# Reading an Interface One Change at a Time: A Minibinder on a Plasmid Stabilization Protein

The target is a plasmid stabilization protein from Acidobacteriota; the sequence shown may be one domain of it.

Target sequence: MRIRFLSLANREVDDAVQWYEAREEGLSREFLDELDRVVRLVRRYPFAGMQIEPDVRRFLFTRFPYSLIYGIDEETIVVIAVASQHREPTYWSDRI

Starting binder, a minibinder of 87 residues: GDLYVDENGSLQFPSPEALEKFVKGSESMTEEELIKFFSDNGFDKKEVKKLIKEMKKEGIDPTLYDVLLILAQLEPEKMKEVIKKLQ

The predicted pose of the binder on its target:
Amino acid sequence: MRIRFLSLANREVDDAVQWYEAREEGLSREFLDELDRVVRLVRRYPFAGMQIEPDVRRFLFTRFPYSLIYGIDEETIVVIAVASQHREPTYWSDRI
Amino acid sequence: GDLYVDENGSLQFPSPEALEKFVKGSESMTEEELIKFFSDNGFDKKEVKKLIKEMKKEGIDPTLYDVLLILAQLEPEKMKEVIKKLQ
């Protein structure tokens, strides 16, 4: 299935990469590897993520305190947020 | 609260804490342990092996959480039976 990130979700990826790069060498790569893992899973199994709103699903990262927040629009997965668990759980709701 | 499979094949956890504990507990399972877990719980061993092989072909080293969520989508009725036995 095709996948598209909202601009704000891309910014969250960039912010996370910058944050982990500043913490420890190699951590930002591990974060991106985990993101890639989750994206590959969701592209292959779009309905595996836990439904948290009628049209919104969440897939948890295993190794980092983040989640992929996404919806399915016809044949495209739309990544609404790459959400830190330290943020308010529904902060992304105005993006949809 | 109960773990269940919804009408779309999505696995639903009773709380964020239950999900977090499950995910942390699943990180350390080997491929052999994953295969044994699901085959002991009524999934076909060859199908579980095939799923894990397909995930690895995509560059994924799967966790129990990953396989559980995907099997719930692929075989929701069997997953519902397994979940009843576990609870």

Every structure and every effect on binding described here is computed, a model's reasonable guess and not a laboratory measurement.

## Helix 4 and helix 1

Hypothetically, would I70Y and Q73M, made together, make this binder worse at binding the target or better?

Worse, by prediction, so the baseline remains the starting design. Both residues sit on the binder's helix 4. Ile70 packs on the target's Tyr45. Gln73 packs on the target's Tyr45 and Phe47, and its side chain hydrogen-bonds to the backbone of the target's Ala48. With the changes, neither residue has a placement the model trusts. Met73 can't make that hydrogen bond, which may be part of the loss, but the two changes came together and can't be separated.

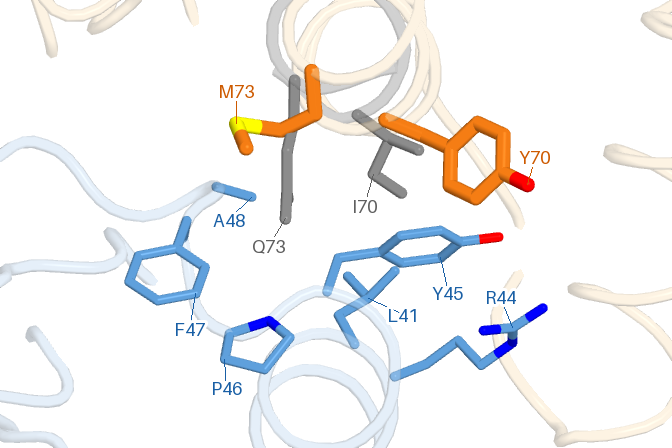
Close-up of I70Y and Q73M near the target's Leu41, Arg44, Tyr45, Pro46, Phe47 and Ala48, with the old side chains in gray, the new ones in orange and the target's residues in blue. Only one of the repeated predictions is pictured each time, with dashes for its possible hydrogen bonds; some don't hold up in repeat predictions, and the text doesn't count them.

I only have budget for variants that improve binding. Does L19R qualify?

It doesn't; predicted binding goes down, and the baseline stands. Leu19, on the binder's helix 1, packs on the target's Leu60. The model finds no reliable position for Arg19. A likely reason is charge: the target's Arg58 lies nearby, and a second positive group beside it would be unwelcome.

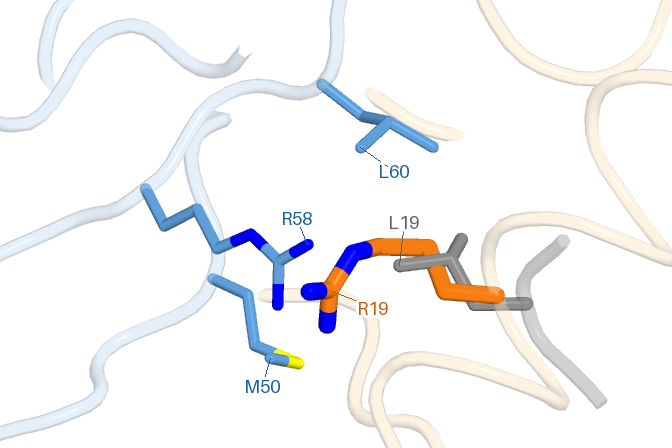
Close-up of L19R, laid onto the earlier design's pose, with the target's Met50, Arg58 and Leu60.

## The first loop, the start of helix 1 and strand 2

Pick the right word for the N8W variant's binding: stronger or weaker?

Neither; it's predicted to be about equal, and the baseline is kept. Asn8 sits in a loop of the binder, only lightly touching the target's Phe47, Gln51 and Arg57. Trp8 is far larger, yet its contact with Gln51 and Arg57 is just as light, and the one with Phe47 is gone. Elsewhere, the binder's Ser10 drops a hydrogen bond to the backbone of Phe47. The extra aromatic surface seems to find little to cover here.

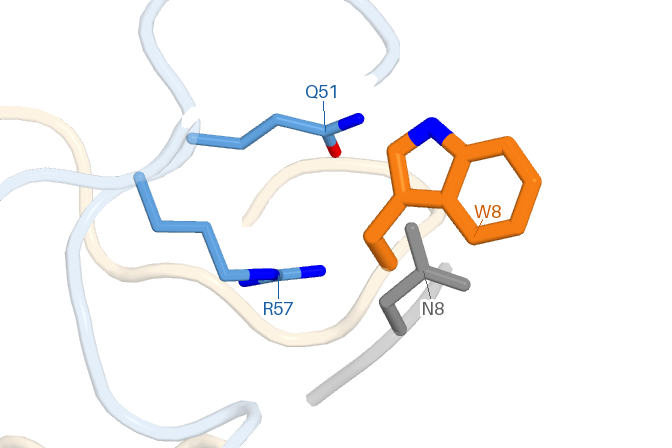
Close-up of N8W with the target's Gln51 and Arg57.

True or false: relative to the baseline, P16L would favor binding to the target.

True, as far as the model can tell, and P16L is carried forward into a new baseline. Pro16, on the binder's helix 1, has no lasting contact with the target. Leu16 packs on the target's Arg58 and Pro89. The gain probably comes from a larger nonpolar side chain covering surface that was previously left alone.

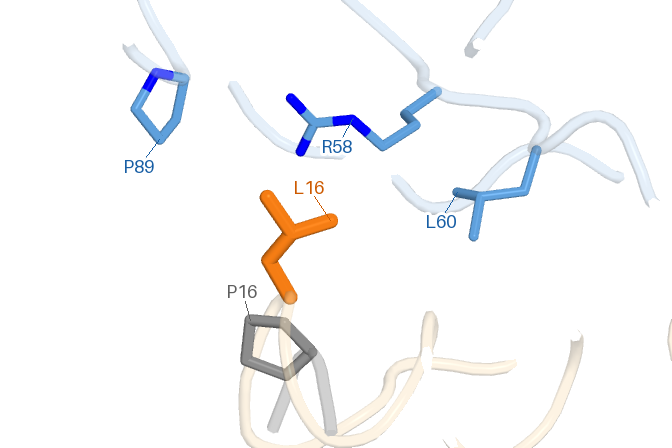
Close-up of P16L with the target's Arg58, Leu60 and Pro89.

Is the variant with Q12T and F13S predicted to strengthen or weaken binding to the target?

Predicted to weaken it, so the baseline keeps Gln12 and Phe13. Gln12, on the binder's strand 2, packs on the target's Gln51, and Phe13, in the loop beside it, packs on the target's Met50. Thr12 moves over to Met50, while Ser13 holds on to nothing. Ser10 loses its hydrogen bonds to Phe47's backbone and to Arg57, and Leu16 leaves Arg58. New contacts do appear, including a salt bridge from the binder's Glu54 to the target's Arg44, but they evidently don't compensate. Losing the large aromatic Phe13 may matter, though the pair can't be split.

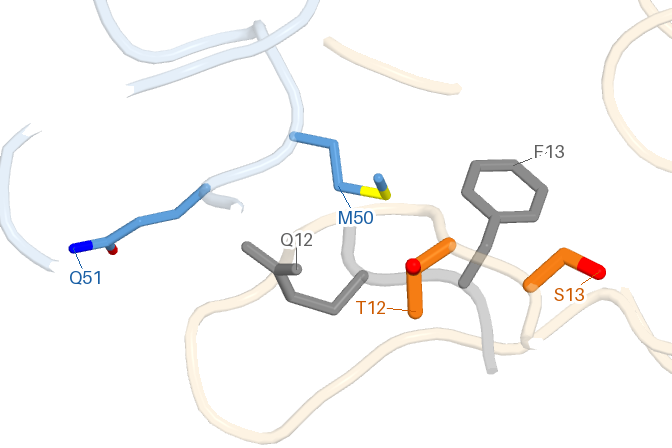
Close-up of Q12T and F13S with the target's Met50 and Gln51.

## Helix 3 and the loop that follows

Hypothetically, would E27S and E58W, made together, make this binder worse at binding the target or better?

Much worse, the model predicts, and neither change is kept. Glu27, on helix 1 of the binder, only grazes the target's Thr62. Glu58, on helix 3, does more: it packs on the target's Arg44 and forms a salt bridge with it, while its backbone hydrogen-bonds to the target's Arg40. In the variant, neither new residue can be placed with confidence. Trp58 carries no charge to pair with Arg44, a plausible cause, although E27S may contribute.

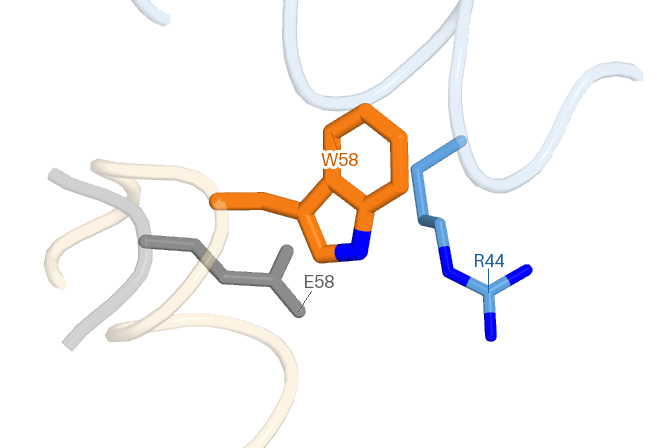
Close-up of E58W with the target's Arg44.

I only have budget for variants that improve binding. Does T63Q qualify?

It doesn't; predicted binding falls a long way, and the baseline is unchanged. Thr63 lies in the loop between the binder's helices 3 and 4 and packs on the target's Thr62. Once Gln takes its place, the model no longer commits to a pose. Gln is longer than Thr, so one guess is that this spot has little spare room.

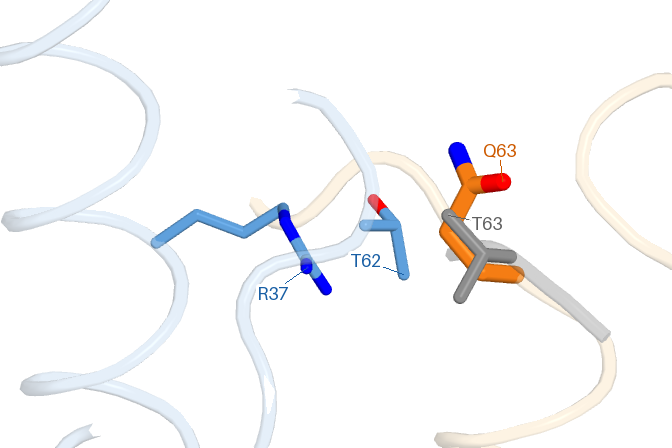
Close-up of T63Q with the target's Arg37 and Thr62.

Pick the right word for the E58R variant's binding: stronger or weaker?

Weaker, and by a large predicted margin; Glu58 stays in the baseline. This round tests position 58 alone. Glu58 still has its salt bridge to the target's Arg44 and its backbone hydrogen bond to Arg40. Arg58 can't be positioned confidently. It reverses the charge next to two target arginines, so attraction would probably become repulsion.

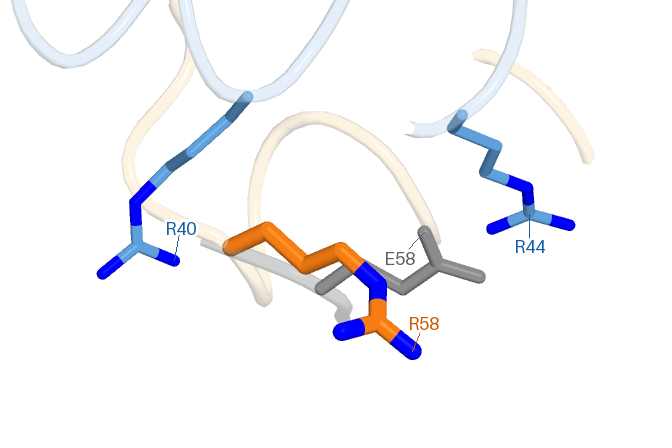
Close-up of E58R, laid onto the earlier design's pose, with the target's Arg40 and Arg44.

True or false: relative to the baseline, D6M and I60L together would favor binding to the target.

False; they would strongly disfavor it, according to the model, and the baseline holds. Asp6, on the binder's strand 1, makes only passing contact with the target's Gln51. Ile60, in the loop after helix 3, packs on the target's Arg37, Arg40 and Leu41. Neither replacement gets a trustworthy placement. Ile and Leu are alike in size and greasiness, so the contacts don't explain the size of the drop, or say which change causes it.

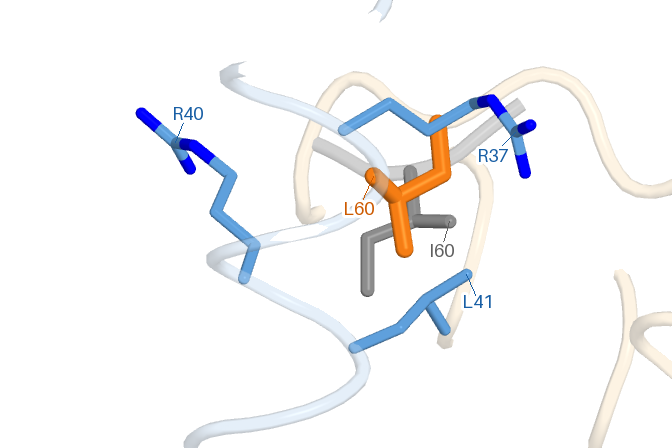
Close-up of I60L, laid onto the earlier design's pose, with the target's Arg37, Arg40 and Leu41.

## Positions 19 and 12

Is the L19F variant predicted to strengthen or weaken binding to the target?

Predicted to weaken it, and severely, so Leu19 remains. In the present baseline this helix 1 residue packs on the target's Met50 and Leu60. Phe is nonpolar too, but the model can't settle where it goes. Its greater bulk may be the problem, since greasiness is preserved.

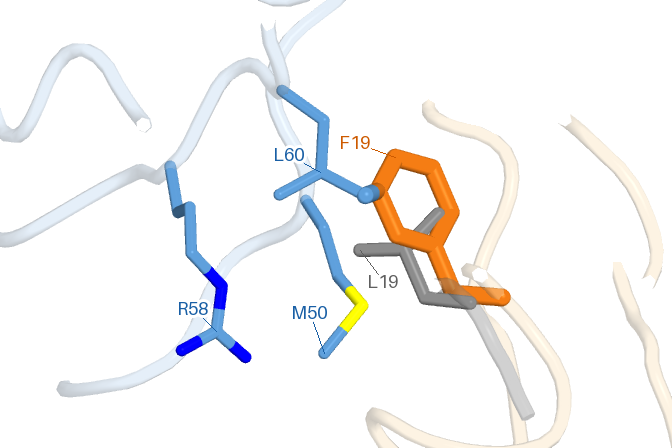
Close-up of L19F with the target's Met50, Arg58 and Leu60.

Hypothetically, would Q12I make this binder worse at binding the target or better?

Far worse, by prediction; the baseline keeps Gln12. On strand 2, the binder's Gln12 packs on the target's Gln51, a polar side chain against a polar side chain. With Ile12 the confident pose disappears. Ile has no polar group to offer Gln51, which may be why it fits poorly.

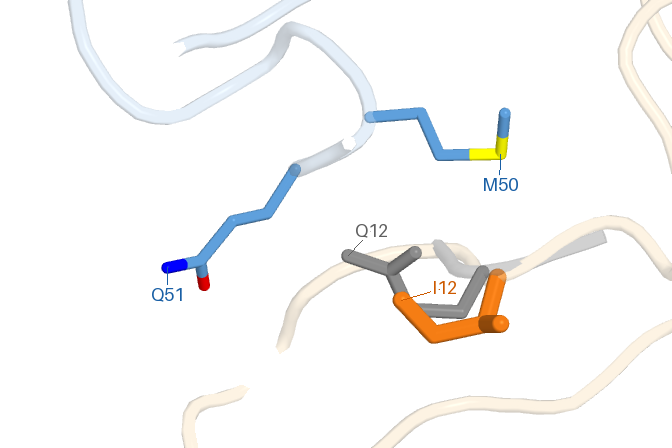
Close-up of Q12I, laid onto the earlier design's pose, with the target's Met50 and Gln51.

## Helices 1 and 4 side by side

I only have budget for variants that improve binding. Does the variant with E20I and D66E qualify?

It qualifies; predicted binding goes up, and both changes join the baseline. On helix 1, position 20 packs on the target's Leu60 and Gln85 both before and after. On helix 4, Asp66 has a salt bridge with the target's Arg37 and packs on Leu41. Glu66 keeps both and also reaches the target's Phe59, although it now sits close to the target's Glu34, which has the same charge. The binder's Leu74 gains packing on Tyr45. Glu's extra length probably accounts for the added reach, but the credit can't be divided between the changes.

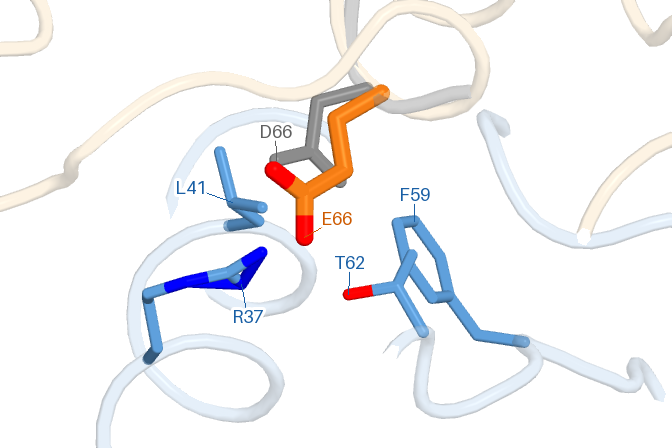
Close-up of D66E with the target's Arg37, Leu41, Phe59 and Thr62.

Pick the right word for the binding of the variant with L19E and D61E: stronger or weaker?

Stronger, the model expects, and both changes are carried forward. Leu19 packs on the target's Leu60. Glu19 still does, and adds a salt bridge with the target's Arg58, a natural match of opposite charges. Asp61, in the loop after helix 3, lightly touches the target's Arg37 and Arg63; with Glu there, the residue's backbone hydrogen-bonds to Arg37. Elsewhere, the binder's Glu54 pairs with the target's Arg44, and Glu66 is no longer crowded against Glu34. Ser10 trades its hydrogen bonds to Phe47's backbone and Arg57 for one to Gln51's backbone. Which change matters more is unresolved.

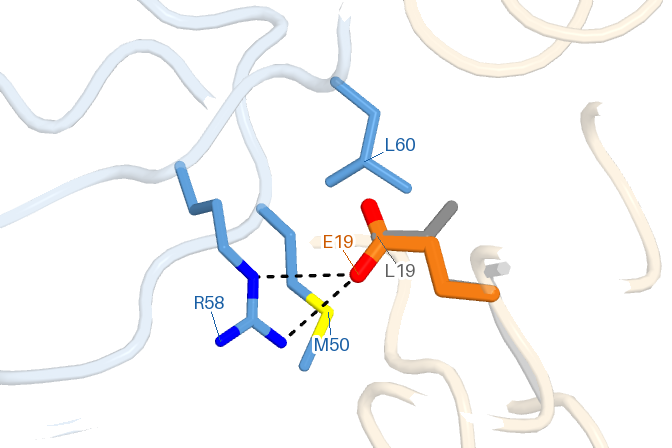
Close-up of L19E with the target's Met50, Arg58 and Leu60.

True or false: relative to the baseline, Y65H would favor binding to the target.

False; it would disfavor binding, by prediction, and Tyr65 stays. On helix 4, Tyr65 packs on the target's Phe59 and Leu60, and its side chain hydrogen-bonds to Leu60's backbone. His65 has no lasting contact with the target. It is smaller and more polar than Tyr, so it probably covers this nonpolar patch less well. Ser10 recovers its hydrogen bonds to Phe47's backbone and Arg57, but that isn't enough.

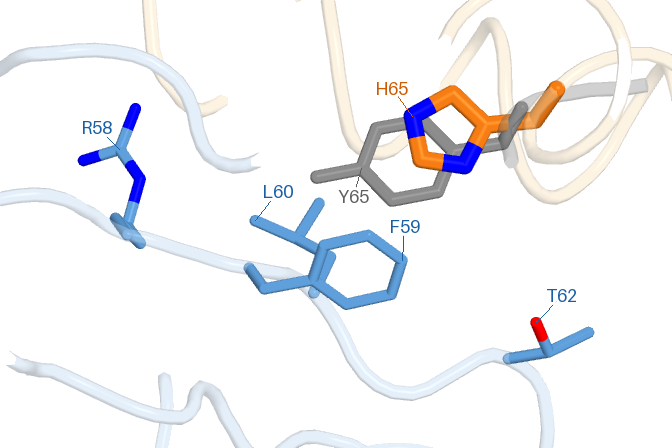
Close-up of Y65H with the target's Arg58, Phe59, Leu60 and Thr62.

Is the variant with L16F and L69E predicted to strengthen or weaken binding to the target?

Predicted to weaken it, by a wide margin; the baseline is unchanged. On helix 1, Leu16 packs on the target's Arg58, Leu60 and Pro89; Phe16 swaps Pro89 for Gln85. On helix 4, position 69 packs on the target's Ala48 and Phe59 with either residue. The contacts therefore shift only a little. Placing a charged Glu against nonpolar Ala48 and Phe59 is a likely cost, but L16F could share the blame.

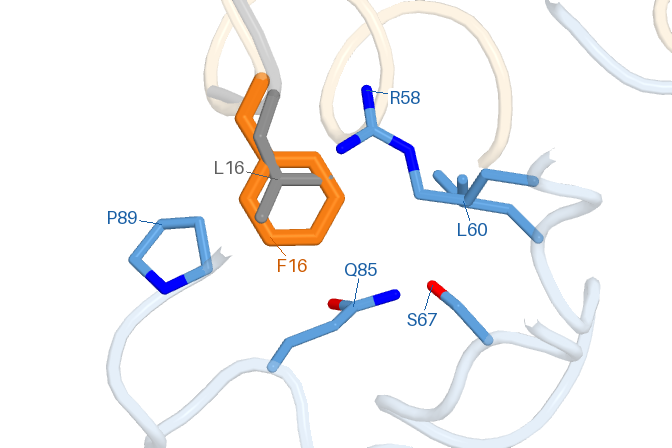
Close-up of L16F with the target's Arg58, Leu60, Ser67, Gln85 and Pro89.

Hypothetically, would S10Y and Y65R, made together, make this binder worse at binding the target or better?

Far worse, the model predicts, and both are dropped. Ser10, on strand 2, hydrogen-bonds to the backbone of the target's Gln51; Tyr10 packs on Phe47 and Arg57 instead. Arg65 keeps the hydrogen bond to Leu60's backbone and the packing on Phe59, but not the packing on Leu60. Gln12 also loses its contacts with Met50 and Gln51's backbone. Replacing an aromatic ring with a charged chain probably suits this nonpolar patch badly, though S10Y may be just as costly.

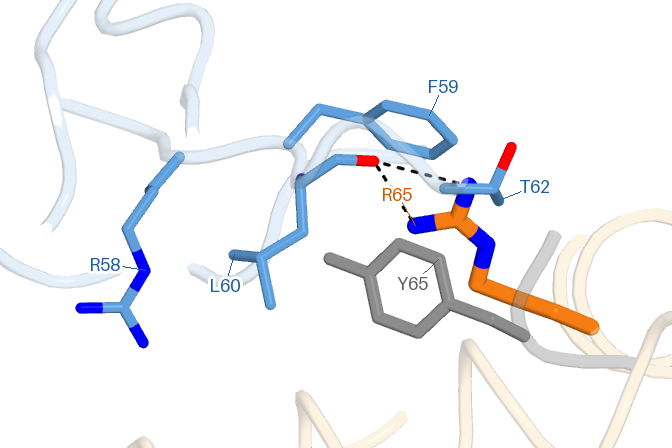
Close-up of Y65R with the target's Arg58, Phe59, Leu60 and Thr62.

## The loop at position 60 and strand 2

I only have budget for variants that improve binding. Does I60V qualify?

It qualifies; predicted binding goes up, and Val60 enters the baseline. Ile60 packs on the target's Arg37 and Leu41. Val60 gives up Leu41 but keeps Arg37, and its backbone now hydrogen-bonds to that arginine. Ser10 again reaches Phe47's backbone and Arg57, and Asn8 packs on Phe47. Against this, Glu58 loses its backbone hydrogen bond to Arg40. Val is slightly smaller than Ile, which may let the loop sit better.

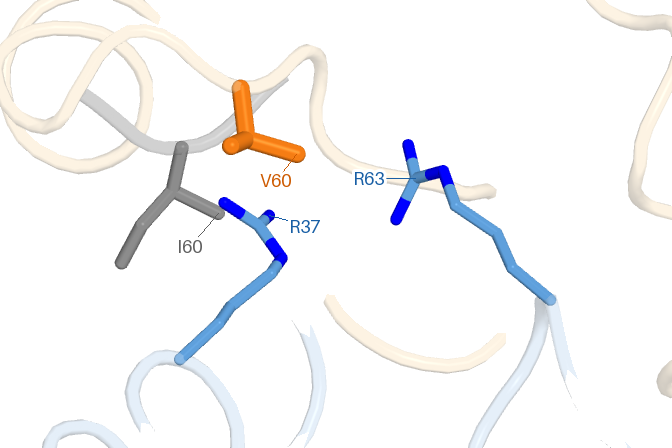
Close-up of I60V, with the old binder laid onto the new pose, and the target's Arg37 and Arg63.

Pick the right word for the Q12Y variant's binding: stronger or weaker?

Weaker, and by a large predicted margin, so Gln12 remains. In this baseline, the strand 2 residue packs on the target's Met50. Tyr12 leaves the model without a pose it trusts. Tyr is much bulkier than Gln, and this part of the interface may not have space for it.

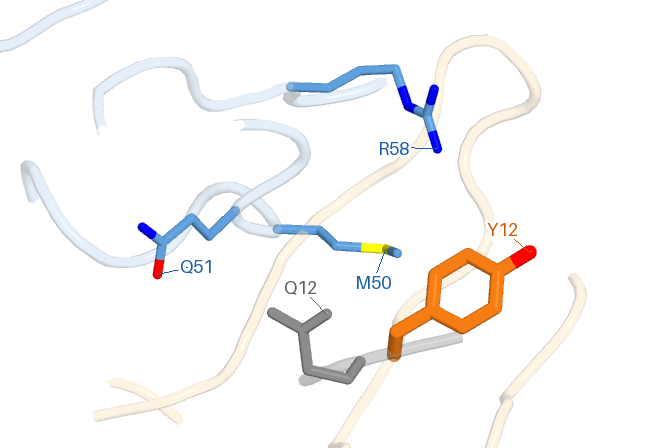
Close-up of Q12Y, laid onto the earlier design's pose, with the target's Met50, Gln51 and Arg58.

## The whole interface

The best design carries P16L, L19E, E20I, I60V, D61E and D66E, and is predicted to bind far more strongly than the starting binder.

Final binder sequence: GDLYVDENGSLQFPSLEAEIKFVKGSESMTEEELIKFFSDNGFDKKEVKKLIKEMKKEGVEPTLYEVLLILAQLEPEKMKEVIKKLQ

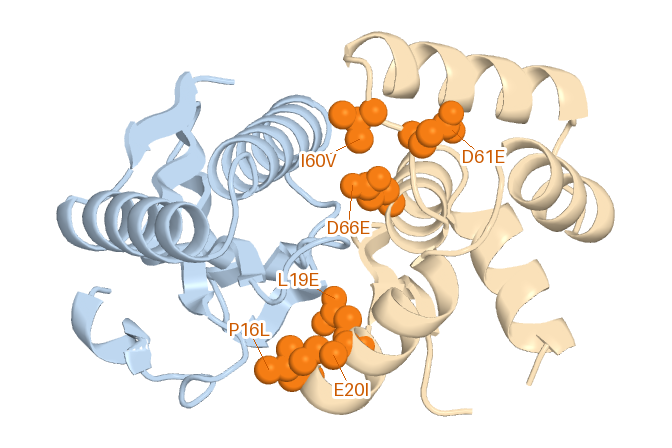
The whole final complex, with the target in pale blue, the binder in pale orange and the side chains that differ from the start as orange spheres.

## What this target wants from a binder

The predictions favor a binder that sets acids against the target's arginines and nonpolar side chains against its greasy patches. In the final model, Glu19 pairs with Arg58, Glu54 with Arg44, Glu58 with Arg40 and Glu66 with Arg37. Position 58 should stay acidic: Arg alone is predicted to be very costly there, and Trp fails too, alongside another change. At position 19, Arg and Phe both lose, while Glu appears in a winning pair.

On helix 4, position 65 wants Tyr, which joins an aromatic ring to a hydrogen bond with Leu60's backbone. His alone weakens predicted binding, and Arg does badly in company with S10Y. Leu69, Ile70 and Gln73 cover Tyr45, Phe47, Ala48 and Phe59, and are best left alone, though they were changed only in pairs. On helix 1, Leu at 16 is favored over Pro.

Some places look tight or particular. Position 12 favors Gln, with Ile and Tyr each very costly; position 63 favors Thr over Gln; position 60 favors Val over Ile. Position 8 is more forgiving, since even Trp changes little. The main things to avoid are positive charge facing the target's arginines, and extra bulk at positions 12, 19 and 63.